# Designing an antibody against a HicB family antitoxin

A lone phenylalanine, set on a helix among small nonpolar residues and glutamates, marks this site on a bacterial HicB family antitoxin from a type II toxin-antitoxin system. The binder is an antibody Fv. All structures here are predicted, and every verdict on binding is computed from them rather than measured.

Target sequence: MNKVPQLTAVIEREGDSYVSTCQELDIVSQGDTVEGARENLVEAVEGFLEVASQSEIRRRLKKET

Starting design: VH: EVQLVQSGAEVKKPGASVKVSCKASGYTSTRYQIHWVRQAPGQGLEWIGGIDLKNGKTFYRRKFQGRVTMTADTSTSTVYMELSSLRSEDTAVYYCARVVYGTHPIILYWGQGTLVTVSS VL: DVQVTQSPSSLSASVGDRVTITCRSSQSVRDLYGRYPLSWYLHKPGKAPQLLIYEASSRASGVPDRFSGSGSGTDFTLTISSLQPEDFATYYCQQYDDYVFTFGQGTKVEIK

Structure prediction before any mutation:
């Protein structure tokens, strides 16, 4: 759908692991490597988009505007 | 649409094993987990365990450790749960379910259920 | 393991009533972002369970807005603001913690 904006991944080192964040949707994941943290974040975003109502998705996206 | 289709009902004797299949369709990713939950007559839902299709890692509720084996065939998108040393209290409807991930695992899609009856 | 206790075990109500079901976890569990990994399900005989609420208070897609979840710490509530005939079912809360899913004992809601 042309209504979904570009989503960003912010990856930061946290001790022995990496924390990955999609701030637009308030989703956080982690991994043992940068690539793993990114892939886990993609999986988490995909799962959220499957479960969440359209109104919840819009609410989170408005928060980032 | 995501669909989980399970194998048909089974009747078993005590001491036997049962293997229930769960075929997944309607999605494009193998980044998911399939979990199993059962409901005995007159009882609530009971989580049995799950398998991560990404890496084959299994998670078994302690009660079932040693009696349950979960396997996956990613080429057919099919997961199997085998329960051995069956007892009458294992009579239940067994559901497979797809777990999706947000910030934590969420059970979203469920199969139609498979009745397993254990009787003499 | 986290224990989950649900109450009441059953209730009877009329169409239009406000219904409240409670769920208590033996310990407080938060995910990485500080959310509560607690879900609510509706289960009718002969049907697969249906997800209603995830993250304690978020409605799943397609769930009517008469269903709401609330709570924090160890105490959580499912509320049906105006009970409908199709809401006759058994409701389960479910706690997730460290690869383990734990269901409450269930609450059977009977429509008068």
């Amino acid at each position: 759908m042309n209504k979904v904006p570009q989503l960003t991944a912010v990856i930061e080192r946290e001790g022995d692991s990496y924390v990955s964040t999609c701030q637009e949707l308030d989703i956080v994941s982690q991994g043992d490597t940068v690539e793993g943290a990114r892939e886990n974040l993609v999986e988490a975003v995909e799962g959220f988009l499957e479960v969440a109502s359209q109104s919840e998705i819009r609410r989170r996206l408005k928060k980032e505007t | 649409e995501v669909q989980l289709v399970q194998s048909g009902a089974e009747v078993k004797k005590p001491g036997a094993s049962v293997k229930v299949s769960c075929k997944a369709s309607g999605y494009t990713s193998t980044r998911y987990q399939i979990h199993w939950v059962r409901q005995a007559p007159g009882q609530g839902l009971e989580w049995i365990g799950g398998i991560d299709l990404k890496n084959g890692k299994t998670f078994y509720r302690r009660k079932f450790q040693g009696r349950v084996t979960m396997t996956a065939d990613t080429s057919t998108s099919t997961v199997y749960m085998e329960l051995s040393s069956l007892r009458s209290e294992d009579t239940a409807v067994y559901y497979c379910a797809r777990v999706v991930y947000g910030t934590h695992p969420i059970i979203l899609y469920w199969g139609q259920g498979t009745l397993v009856t254990v009787s003499s | 393991d986290v224990q989950v206790t649900q109450s009441p075990s059953s209730l009877s109500a009329s169409v239009g009533d406000r219904v409240t079901i409670t769920c208590r976890s033996s310990q407080s569990v938060r995910d990485l972002y500080g959310r509560y990994p607690l879900s609510w399900y509706l289960h009718k005989p002969g049907k697969a369970p249906q997800l209603l609420i995830y993250e304690a208070s978020s409605r799943a897609s397609g769930v009517p807005d008469r269903f709401s979840g609330s709570g924090s710490g160890t105490d959580f509530t499912l509320t049906i603001s105006s009970l409908q005939p199709e809401d006759f079912a058994t409701y389960y809360c479910q706690q997730y913690d460290d690869y383990v899913f734990t269901f409450g004992q269930g609450t059977k809601v009977e429509i008068k």

Numbering is sequential along each chain and follows no antibody scheme. Binder residues are labelled heavy or light. Each mutant is compared with the current lead, initially the starting design.

## Light R35Y

Does light R35Y make this a weaker binder?

Result: Not weaker, just about equivalent in the prediction. The CDR-L1 arginine sits near the like charge of target R60. Tyrosine rests against target R60 and D26 and hydrogen-bonds to the latter. These contacts look favorable but bring no clear gain, so arginine stays.

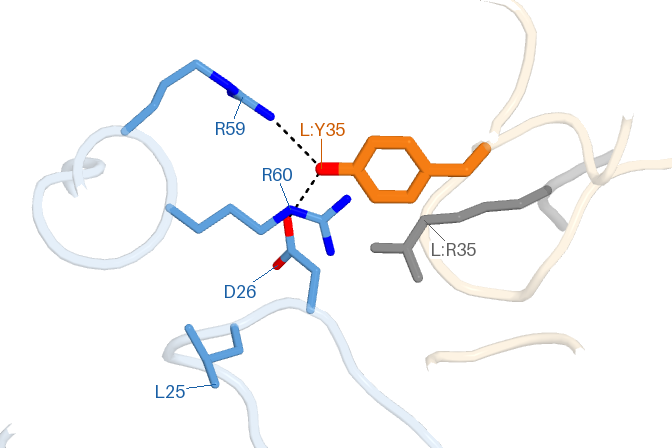
Light R35Y near target D26, R59 and R60, with the old side chain gray, the new one orange and target residues blue. These views use one predicted model apiece and draw its polar contacts as dashes; the text counts only contacts that most of the models share.

## Heavy G102W / light A60W

Does this double mutant gain or lose affinity?

Result: It loses predicted affinity and is dropped. The CDR-H3 glycine grazes target A44 and F48, and the CDR-L2 alanine grazes target V51. The mutant cannot be placed reliably; crowding by either tryptophan is plausible but unproven.

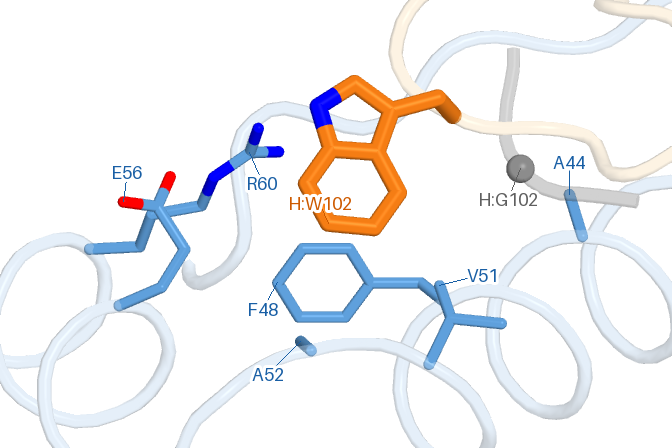
Heavy G102W, shown with target residues including A44 and F48.

## Heavy L108D/Y109F

How does heavy L108D/Y109F alter recognition of the target?

Result: Modelled recognition worsens, and neither mutation is kept. In CDR-H3, the leucine lies against target E50 and V51, while the tyrosine just reaches E50. The mutant's pose is uncertain, though aspartate may be repelled by that glutamate.

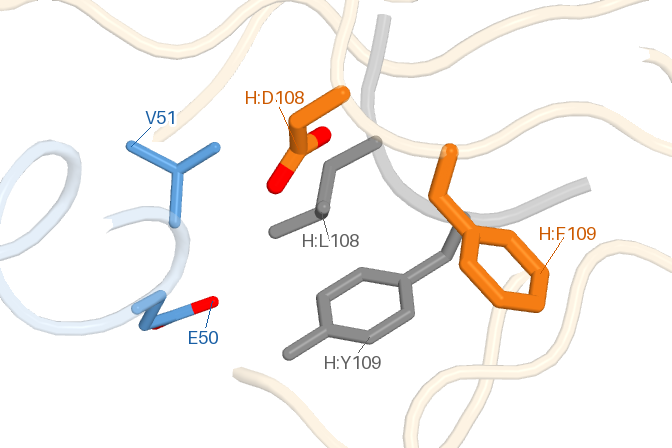
Heavy L108D/Y109F with target E50 and V51.

## Light S61N

Is binding weaker with light S61N?

Result: No, it is predicted to be much the same, so serine stays. Both CDR-L2 residues hydrogen-bond to target V51 through their main chains, which may explain the tolerance. Asparagine adds contact with target A52 and S53, while heavy T103 loses target I27.

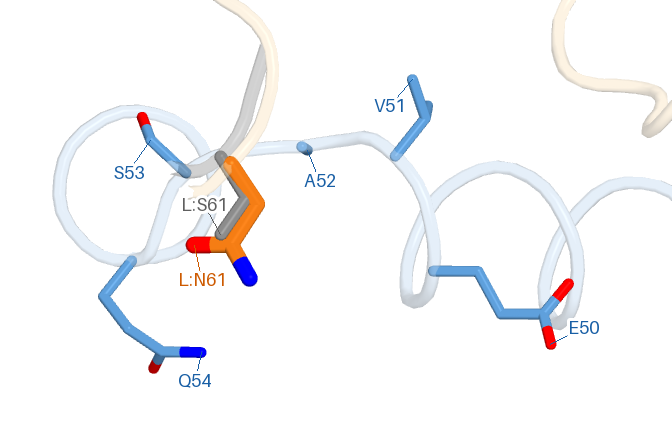
Light S61N beside target V51, A52 and S53.

## Light Y54F

Does light Y54F gain or lose affinity?

Result: It gains a great deal of predicted affinity and becomes the current lead. This framework tyrosine touches target V51 and A52; phenylalanine also reaches target F48. Removing the hydroxyl probably lets the ring settle into a nonpolar patch where a polar group is costly to bury.

Light S58 also gains a hydrogen bond to target E56, and heavy Y109 meets target E50. Some contacts with the target strand, at D26, I27 and S29, disappear.

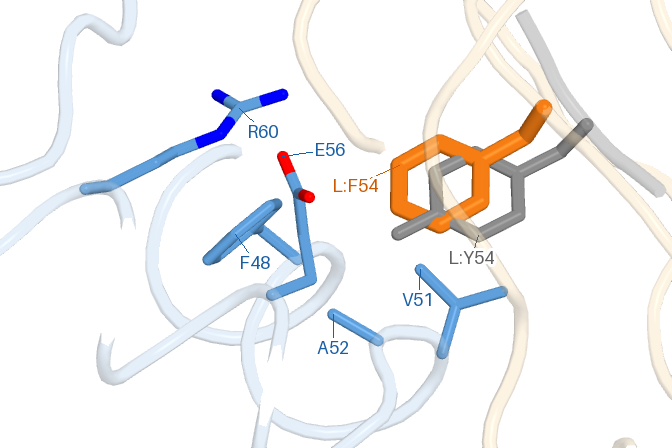
Light Y54F among target F48, V51, A52 and E56.

## Heavy G102F / light F54Y

What does this pair do to recognition?

Result: Predicted recognition worsens sharply, and the pair is discarded. The new CDR-H3 phenylalanine covers target I27, A44 and F48, where glycine made little contact. However, light Y54 loses target F48, light S58 loses its bond to target E56, and heavy I106 leaves target V51. Either mutation could contribute.

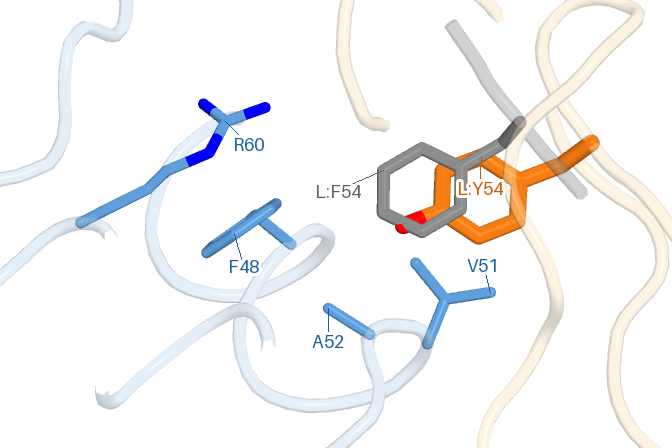
Light F54Y with target F48, V51 and A52.

## Light L32F/Y99D

Does light L32F/Y99D weaken the binder?

Result: No, it is predicted to be stronger, and both mutations enter the current lead. In CDR-L1, leucine only brushes target Q30, whereas phenylalanine leans on target E14. Light position 99, in CDR-L3, makes no lasting contact either way. The ring's longer reach may help, but neither mutation is tested alone.

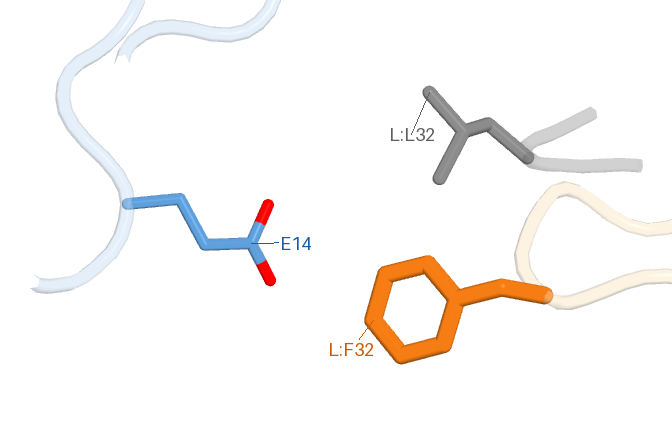
Light L32F near target E14, with the old binder laid onto the new pose.

## Heavy R98T / light Y33L

Is affinity gained or lost with this pair?

Result: Computed affinity is lost, so the current lead stands. Threonine gives up the CDR-H3 arginine's salt bridge to target E50. In CDR-L1, leucine retains target V28 but loses the tyrosine's contact with V19 and hydrogen bond to Q30. Heavy T103 also stops bonding to the target V28 backbone. Any of these losses may matter.

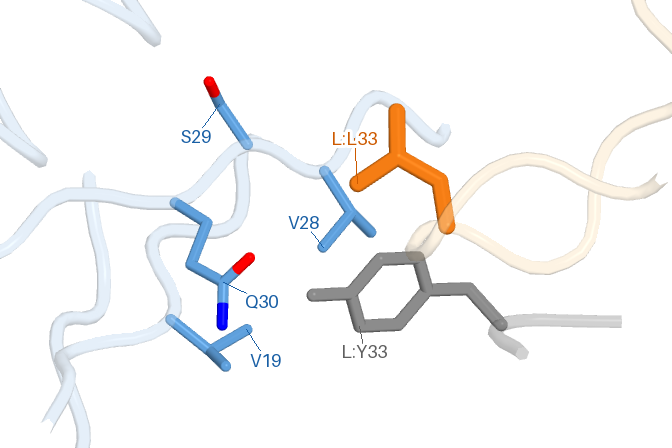
Light Y33L beside target V19, V28 and Q30.

## Light A60Q

How does light A60Q affect recognition?

Result: Recognition worsens in the model, and alanine stays. The CDR-L2 alanine skims target V51, A52 and S53, while glutamine presses on V51. These contacts do not explain the decline.

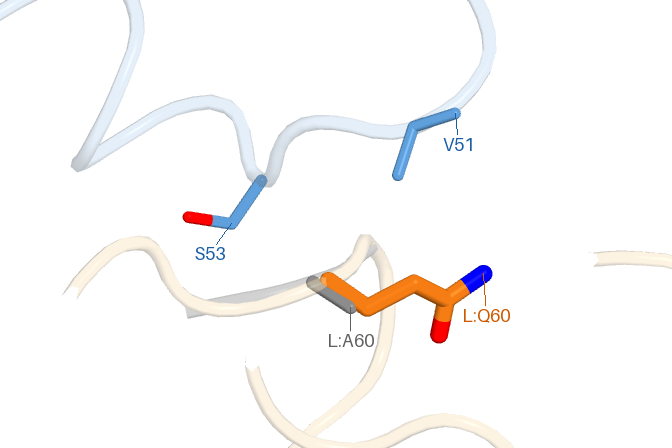
Light A60Q with target V51 and S53.

## Heavy G102A / light D31P

Do these mutations make a weaker binder?

Result: A stronger one, in fact, by prediction, and both are carried forward. Alanine's methyl group rests on target F48, which glycine hardly reached. Light position 31 has no steady contact before or after, but its neighbors gain some: light F32 meets target V28, and light Y33 hydrogen-bonds to target E14. Alanine may fill a gap and proline may stiffen CDR-L1, though their effects cannot be separated.

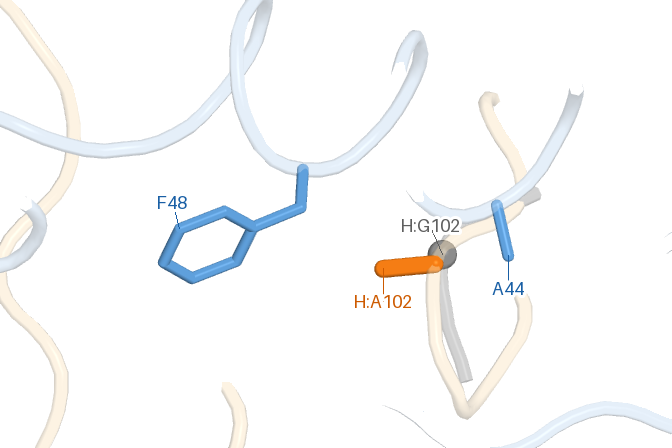
Heavy G102A beside target A44 and F48.

## Heavy N55D / light F54Y

Does this mutant gain or lose affinity?

Result: It is expected to lose affinity and is set aside. Heavy position 55, in CDR-H2, has no stable contact in either form. Light Y54 loses target F48, and the bond between light S58 and target E56 goes too, making tyrosine the likelier cause.

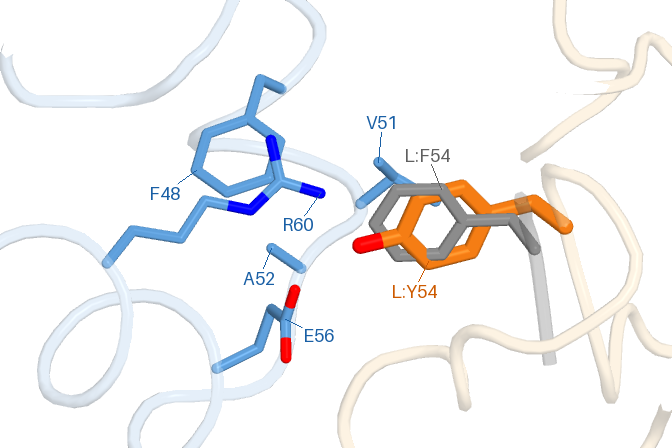
Light F54Y near target F48, V51 and E56.

## Light A60Q

How does light A60Q alter recognition now that the current lead carries heavy A102 and light P31?

Result: Predicted recognition is essentially unchanged, so alanine remains. Glutamine again trades faint contacts with target V51, A52 and S53 for a firmer one with V51. Its earlier cost may depend on the surrounding sequence or on variation between predictions.

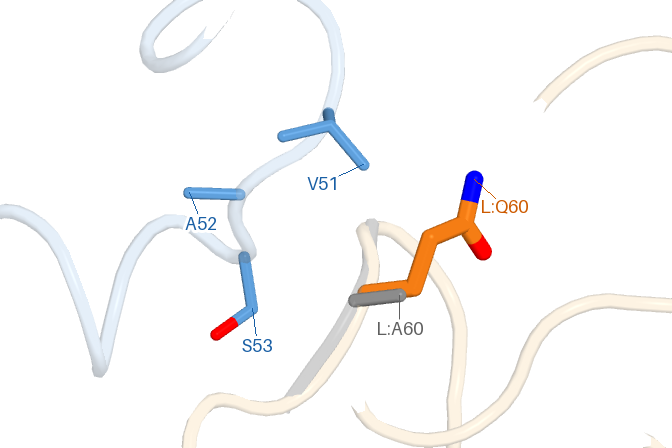
Light A60Q beside target V51, A52 and S53.

## Heavy L108F

Is the heavy L108F mutant a weaker binder?

Result: Not weaker, just comparable in the model, and leucine is retained. Phenylalanine keeps target V51 but loses E50, while heavy V100 picks up target V51. Either hydrophobic side chain seems adequate here.

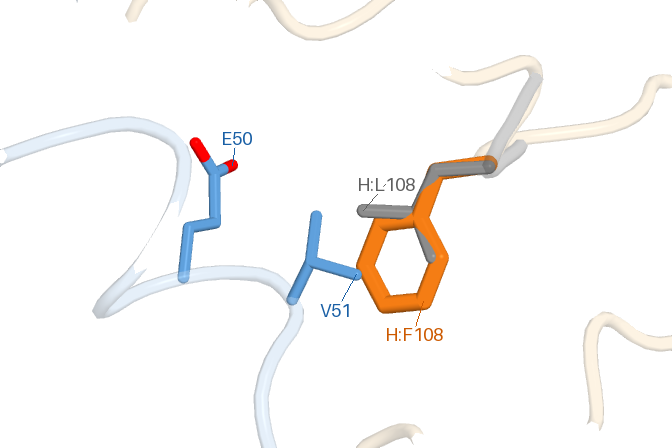
Heavy L108F with target E50 and V51.

## Light F54Y

Does light F54Y alone raise or lower affinity?

Result: It lowers predicted affinity, so phenylalanine stays. Once more the ring loses target F48, and light S58 loses its hydrogen bond to target E56. With nothing else mutated, this supports the inference that the hydroxyl fits this patch poorly.

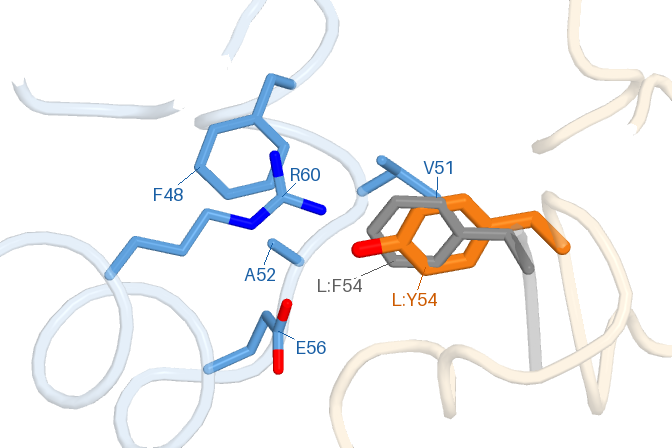
Light F54Y among target F48, V51, A52 and E56.

## Heavy Y101P/A102L

How does this CDR-H3 pair change recognition?

Result: Computed recognition is about the same, and the pair is not adopted. Proline contacts target E43, which tyrosine only skirted, and leucine adds target A44 to alanine's contact with F48. There appears to be room for leucine, at least beside proline.

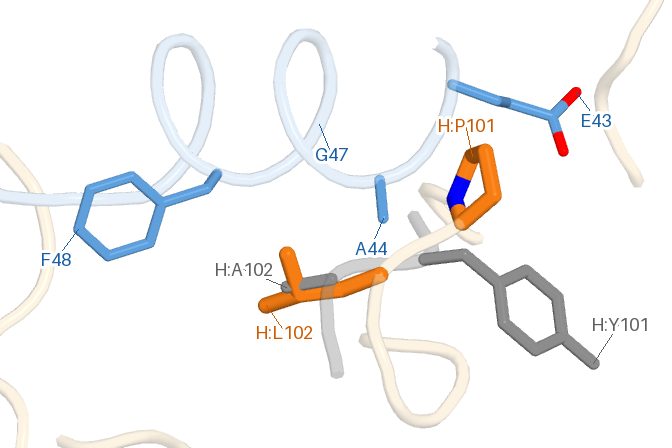
Heavy Y101P/A102L along target E43, A44, G47 and F48.

## Heavy Y101M / light D98G

Does this combination weaken binding?

Result: No, predicted binding is roughly equal, and the current lead is unchanged. Methionine lies against target E43, replacing tyrosine's glancing contacts along the helix. Neither residue at light position 98, in CDR-L3, steadily engages the target, which may explain the tolerance there.

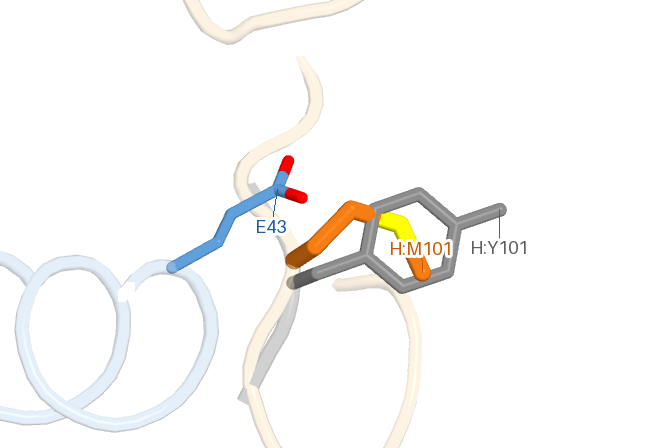
Heavy Y101M beside target E43.

## The overall best design

The best design combines heavy G102A with light D31P/L32F/Y54F/Y99D. It is predicted to bind far better than the start, with a confidently modelled interface.

Final design: VH: EVQLVQSGAEVKKPGASVKVSCKASGYTSTRYQIHWVRQAPGQGLEWIGGIDLKNGKTFYRRKFQGRVTMTADTSTSTVYMELSSLRSEDTAVYYCARVVYATHPIILYWGQGTLVTVSS VL: DVQVTQSPSSLSASVGDRVTITCRSSQSVRPFYGRYPLSWYLHKPGKAPQLLIFEASSRASGVPDRFSGSGSGTDFTLTISSLQPEDFATYYCQQYDDDVFTFGQGTKVEIK

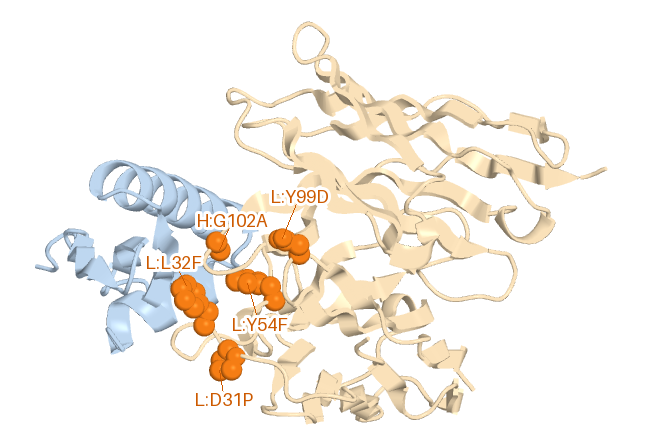
The whole final complex, with the target pale blue, the binder pale orange and side chains that differ from the start as orange spheres.

## What does this target want from a binder?

The predictions favor nonpolar cover over target F48, V51 and A52. The clearest preference is phenylalanine at light 54, with heavy I106 and L108 also covering target V51. Alanine at heavy 102 and phenylalanine at light 32 belong to improved mutants, though each arrives with a partner.

Around this core, the favored model has salt bridges from heavy R98 to target E50, light E55 to target R60, and light R35 to target D26. Hydrogen bonds join light S58 to target E56, light Y33 to target E14, and heavy T103 to the target V28 backbone. Heavy 101 and light 61 appear tolerant of change.

The predictions disfavor tyrosine at light 54 and offer no reason to enlarge light A60. Paired mutations suggest, less firmly, avoiding large aromatics at heavy 102, an acid at heavy 108, and the joint loss of heavy R98 and light Y33.